# Mutating a minibinder against an Immunity protein 35 domain-containing protein

The target is an Immunity protein 35 domain-containing protein from Pseudomonadota.

Target sequence: MKLNSAQVERALMQFEAQALPDDHPVVPQLASMFGDHTFFLDSGGLNVLEPAEASKPESSVGMIVNLAYWSDETLTKLSPHEPEPTGVIVSLESRH

Starting binder: SSRLWRSFSPKQRKVWRVILEIVAVLNKYPETFTAEEQIELMGLFAAGANKDDPALQKIVKKLEGKFKDPKHLKEFQKLVKKANALN

Structure prediction before any mutation:
Amino acid sequence: MKLNSAQVERALMQFEAQALPDDHPVVPQLASMFGDHTFFLDSGGLNVLEPAEASKPESSVGMIVNLAYWSDETLTKLSPHEPEPTGVIVSLESRH
Amino acid sequence: SSRLWRSFSPKQRKVWRVILEIVAVLNKYPETFTAEEQIELMGLFAAGANKDDPALQKIVKKLEGKFKDPKHLKEFQKLVKKANALN
């Protein structure tokens, strides 16, 4: 699922994530394998956001799926693994 | 497992698992290889790059030059060849 700018900003605020730069070439590269999704780094590692319910494109709730974790305390070594749902739920609705 | 992982083709799962093995070799050297280098290599192979891709050639050559143990360099080269063959 691809988030718009407002949804990205809301998700980043909820869990202090650092978005990959918009022009970072890895984003379309990961999308070619995983589909057109929002990818980001946080203290848990490299993540992708997917809808909490697979067949509901109007879902207001996303789930964080971890693709790699930081294997060191200084956040310098990524250890990728089979995509793992984290149980972390993100509201995708904008507040006005 | 996630819905994304369940939707992978057998080839996509094989590619992702080879990427895991490559990064595991790089992680034997915690001070030598950066997260940005790991991400760059992961992204290239995920996008289907092989030995004919100039960006892949460049990053692989850079990383090869950083290895200090010939055994780990050979392991890295073997895994890169495996990923190239899948893509």

All structures and binding effects described here are predicted by computation, not measured in a laboratory.

## Step 1: F8L

Would the binder be expected to bind better or worse after F8L?

Result: Far better, by prediction. Binder position 8 lies in a loop against target M33 and F34, and leucine keeps both partners. Nearby, binder L4 gains contact with target P83, while binder S2 loses target V65. The smaller, nonaromatic side chain may fit this hydrophobic patch more comfortably. This variant becomes the template, the best design so far, on which further mutations are made.

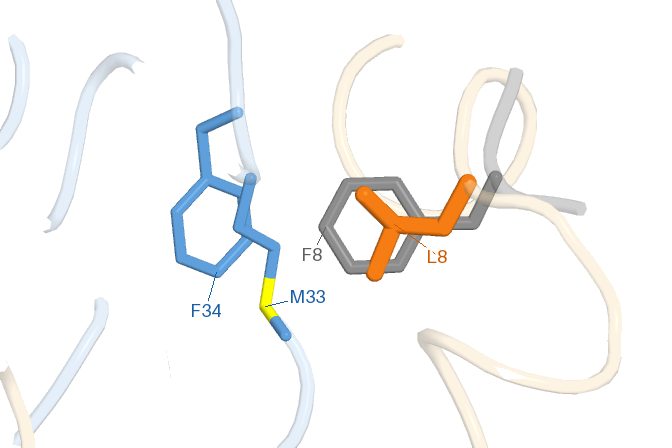
F8L beside target M33 and F34, with the old side chain gray, the new one orange and target residues blue. Each close-up shows one of several predicted models, with close polar atoms joined by dashes; the text follows the consensus of the predictions, so the two can differ.

## Step 2: R3F

Would you expect R3F to help this binder engage the target?

Result: No, it is predicted to hinder engagement. In the binder's first helix, R3 forms a salt bridge with target E50 and hydrogen bonds to the backbone of target P51 and A52. Phenylalanine keeps only the contact with target A54, and the missing polar bonds probably explain the decline. The template retains R3.

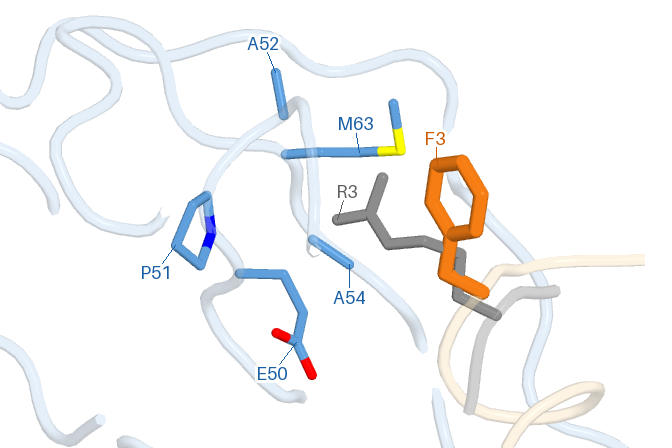
R3F with target E50, P51, A52 and A54.

## Step 3: P30V

Would P30V make the binder better?

Result: Probably, yes; predicted binding improves. This binder loop position actually loses most of its contact with target K77. However, binder Q38 gains a hydrogen bond to the backbone of target T76 and settles against target K77 and L78. Removing the rigid proline may let the neighboring helix sit better. P30V joins the template.

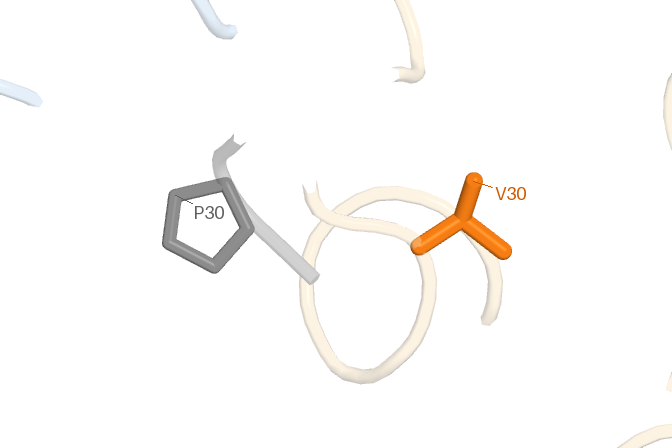
P30V, with the old binder laid onto the new pose and no target residue near enough to draw.

## Step 4: R3I+Q38I

Would the R3I+Q38I variant hurt the binder's grip on the target?

Result: Yes, it is expected to weaken binding. Isoleucine at binder position 3 loses the salt bridge to target E50 and finds no lasting partner. In the third helix, binder I38 still touches target L78 but cannot make glutamine's hydrogen bonds to the target backbone at T76 and L78. Either loss could contribute, and neither mutation is kept.

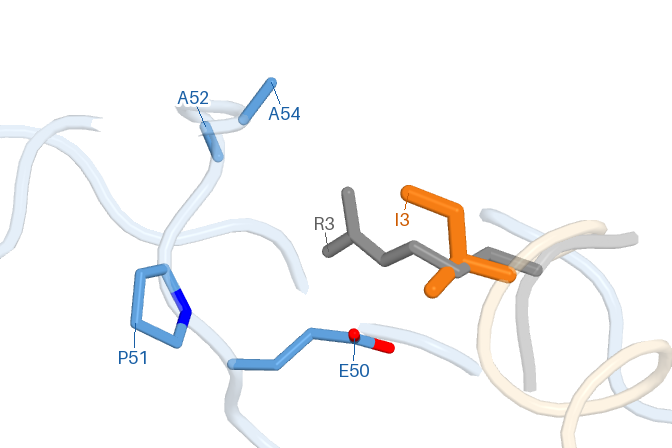
R3I with target E50, P51, A52 and A54.

## Step 5: I39L

Relative to the template, would I39L be expected to raise or lower binding?

Result: Neither; predicted binding is about the same. From the binder's third helix, isoleucine meets target V26, L41 and L78, whereas leucine meets target L46 and L78. One set of hydrophobic contacts seems to substitute for the other. The template keeps I39.

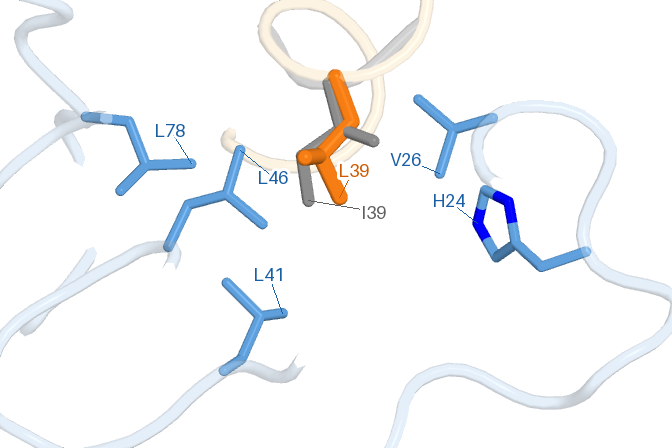
I39L among target V26, L41, L46 and L78.

## Step 6: G43T+A47H

Does G43T+A47H improve predicted binding to the target?

Result: No, it makes predicted binding far worse. Yet both third-helix mutations add contacts. Binder T43 presses against target V26, Q29 and L30 and hydrogen bonds to Q29, while binder H47 adds a hydrogen bond to target S32. Elsewhere, binder W16 loses target L67 and binder M42 loses target L78. The added bulk may shift the helix at the expense of other packing, though the mutations' effects cannot be separated. Both are dropped.

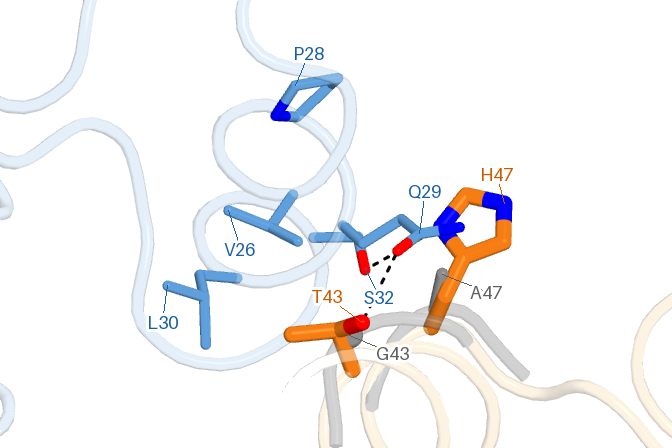
G43T+A47H facing target V26, Q29, L30 and S32.

## Step 7: V23M+E36D

Would the binder be expected to bind better or worse after V23M+E36D?

Result: Neither, it is predicted to be similar. In the second helix, binder M23 keeps valine's contact with target P80 and also reaches target L78. Binder position 36 has no stable partner with either acidic side chain. Binder W5 gains a hydrogen bond to target E82, but the additions bring no clear benefit, and the template stands.

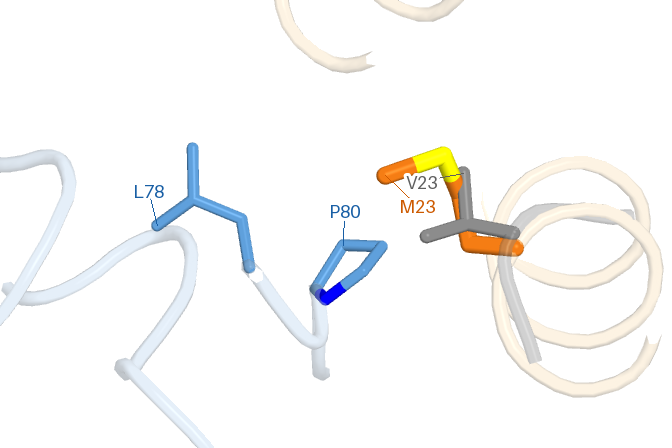
V23M beside target L78 and P80.

## Step 8: L44N

Would you expect L44N to help this binder engage the target?

Result: No, modelled engagement seems unaffected. Position 44, in the binder's third helix, only grazes target Q29 as either leucine or asparagine, which may be why its polarity matters little. A backbone hydrogen bond appears between binder A35 and target T76 without changing the outcome. L44N is not carried forward.

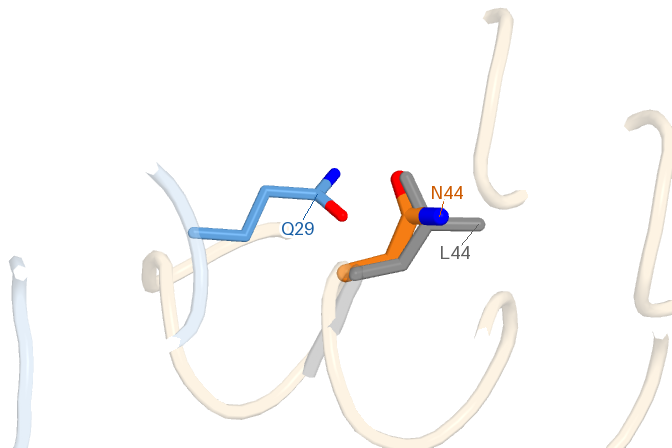
L44N near target Q29.

## Step 9: W16I+A46T

Would W16I+A46T make the binder better?

Result: Probably not; the prediction is far worse. In the template's second helix, W16 spans target M33, F34, L67 and P80 and hydrogen bonds to the backbone of target H81. Binder A46 lies against target M33, its backbone bonded to target S32. The variant cannot be placed reliably on the target, so its contacts are unknown. Losing the broad ring, crowding position 46, or both could be responsible. Neither mutation is kept.

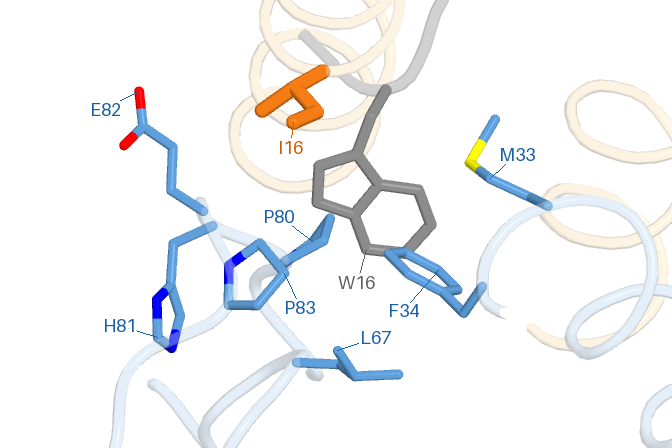
W16I, with the variant laid onto the earlier design's pose, near target M33, F34, L67, P80 and H81.

## Step 10: L20R+A35R

Would the L20R+A35R variant hurt the binder's grip on the target?

Result: No, binding is predicted to hold steady. In the second helix, binder R20 keeps target P80 but loses target H81. In the third, binder R35 rests on target W70 as alanine does. Binder I39 also slips away from target L41. Both mutated sites appear to have room for a flexible, charged side chain, but the template stays as it is.

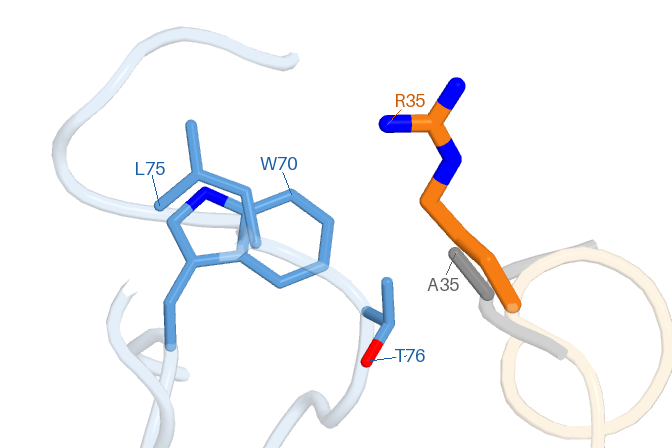
A35R with target W70, L75 and T76.

## Step 11: G43N

Relative to the template, would G43N be expected to raise or lower binding?

Result: Lower it sharply, according to the prediction. Binder G43 only brushes target V26 and Q29, and with asparagine there, no dependable binding pose emerges. Together with step 6, this suggests that glycine matters because its lack of a side chain lets the third helix approach the target closely. The template keeps G43.

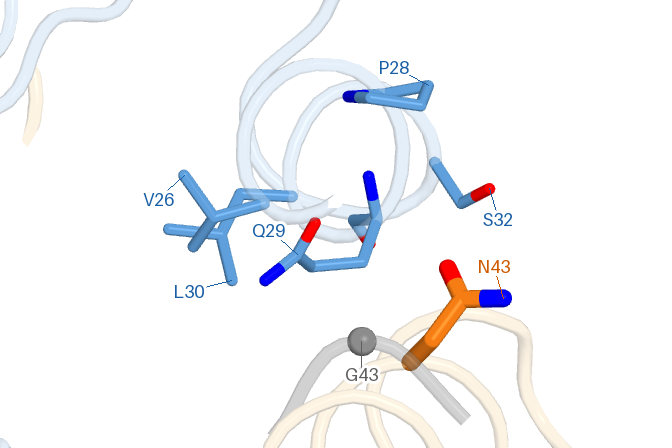
G43N with target V26, Q29, L30 and S32.

## Step 12: Q12K+Q38I

Does Q12K+Q38I improve predicted binding to the target?

Result: No, the computed effect is roughly neutral. In the second helix, binder K12 stays against target M33 and adds hydrogen bonds to the backbone of target S32 and M33. Binder I38 gives up glutamine's hydrogen bonds and most of its packing, and binder N27 loses its hold on target K77 and L78. Gains in one place may offset losses in the other. Neither mutation is adopted.

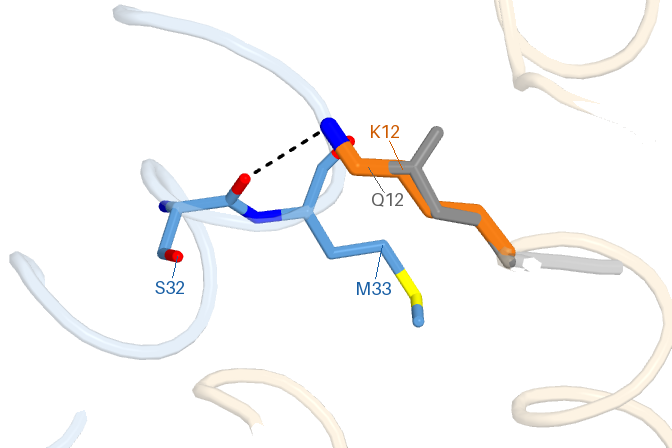
Q12K beside target S32 and M33.

## Step 13: R17Q+E36T

Would the binder be expected to bind better or worse after R17Q+E36T?

Result: Neither, the prediction is much the same. R17Q removes a salt bridge from the binder's second helix to target E82, while binder position 36 again has no persistent contact. That bridge appears dispensable, at least in this pairing. The template is unchanged.

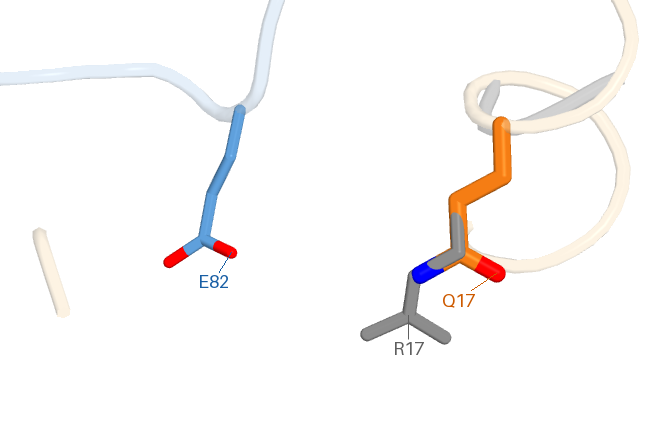
R17Q near target E82.

## Step 14: Q38M+A46Q

Would you expect Q38M+A46Q to help this binder engage the target?

Result: No, it is predicted to hinder engagement severely. Binder M38 touches target L78 and P80 but lacks glutamine's bonds to the target backbone. Binder Q46 keeps target M33 but loses the hydrogen bond to target S32. Binder Q12 and V15 also part from target M33, and binder W16 from target P80, although the binder's loop gains bonds to target K77. As in step 9, crowding at position 46 is plausible but not isolated. Both mutations are dropped.

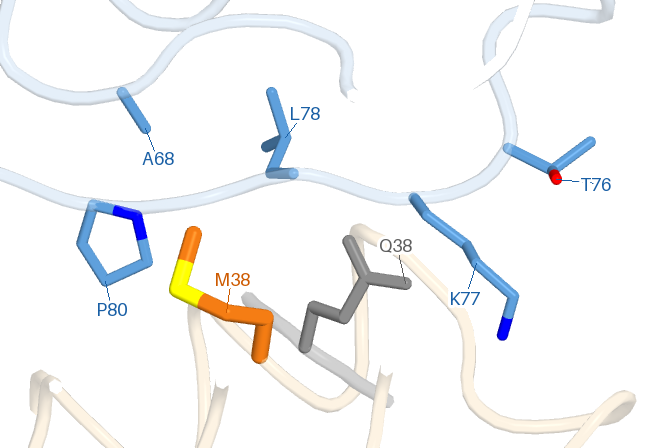
Q38M with target T76, K77, L78 and P80.

## Step 15: S1V+A35H

Would S1V+A35H make the binder better?

Result: Probably not; predicted binding is far worse. The binder's first residue loses only a glancing contact with target E84, binder H35 still meets target W70, and the backbone of binder V30 gains a hydrogen bond to target K77. These contacts do not explain so large a decline. The template takes neither mutation.

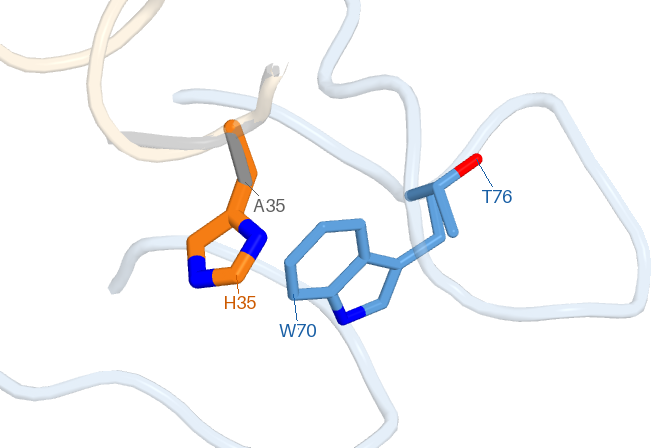
A35H beside target W70 and T76.

## Step 16: R3K

Would the R3K variant hurt the binder's grip on the target?

Result: Yes, it weakens modelled binding. Lysine preserves the positive charge but holds none of arginine's contacts with target E50, P51 and A54. Charge alone therefore seems insufficient. Arginine's longer reach and branched tip probably let it bond to the acid and the backbone together. The template retains R3.

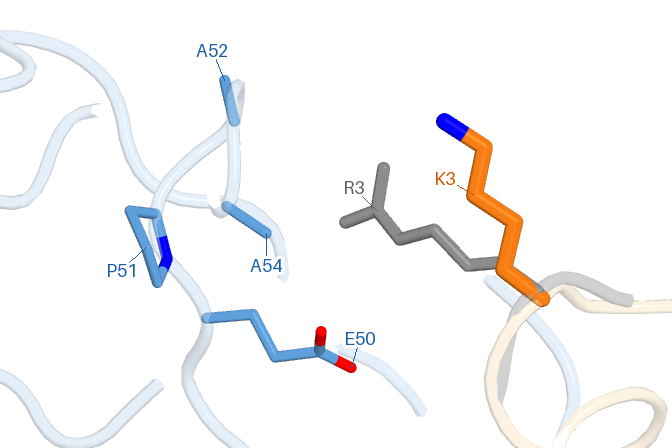
R3K with target E50, P51, A52 and A54.

## Step 17: L20I+F33V

Relative to the template, would L20I+F33V be expected to raise or lower binding?

Result: Raise it, according to the prediction. Binder I20 keeps leucine's contacts with target P80 and H81. In the binder's loop, F33 scarcely reaches target T76, whereas V33 rests against target K77. The backbones of binder V30 and E31 now hydrogen bond to target K77, and that of binder A35 to target T76. In exchange, binder L4 loses target H37, and binder W16 loses target L67 and P80. A better-seated loop may explain the gain, but neither mutation can be credited alone. Both join the template.

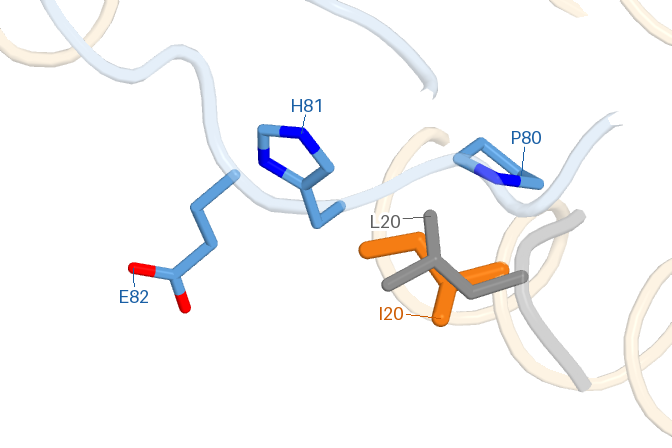
L20I beside target P80, H81 and E82.

## The best design

The best design carries F8L+L20I+P30V+F33V and is predicted to bind far better than the starting binder.

Final sequence: SSRLWRSLSPKQRKVWRVIIEIVAVLNKYVETVTAEEQIELMGLFAAGANKDDPALQKIVKKLEGKFKDPKHLKEFQKLVKKANALN

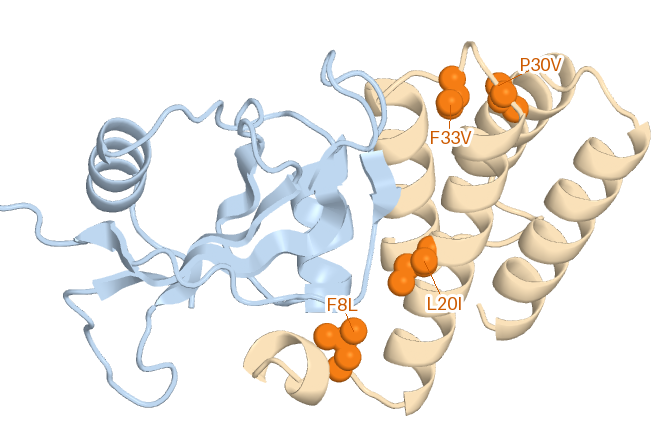
The whole final complex, with the target pale blue, the binder pale orange and side chains that differ from the start as orange spheres.

## What does this target want from a binder?

The predictions favor hydrophobic cover for target M33 and F34, supplied by binder L4, L8, V15 and W16, with leucine strongly preferred to phenylalanine at position 8. Binder I20, V23 and M42 extend this packing to target P80, and either isoleucine or leucine at binder position 39 serves against target L78.

Among polar contacts, they favor arginine at binder position 3, joining target E50 to the nearby backbone, and a binder loop that lies close to target T76 through L78. That loop does best with V30, and with V33 alongside I20. Binder N27 and Q38 bond to the target backbone here, though Q38I is tolerated when paired with Q12K. Binder positions 17, 36 and 44 appear permissive.

The predictions argue against replacing binder R3 or enlarging binder G43. On the less direct evidence of paired mutations, they also favor keeping binder W16, keeping binder A46 small and avoiding S1V+A35H. Where the binder's third helix passes closest to the target, leaving room appears to matter more than adding contacts.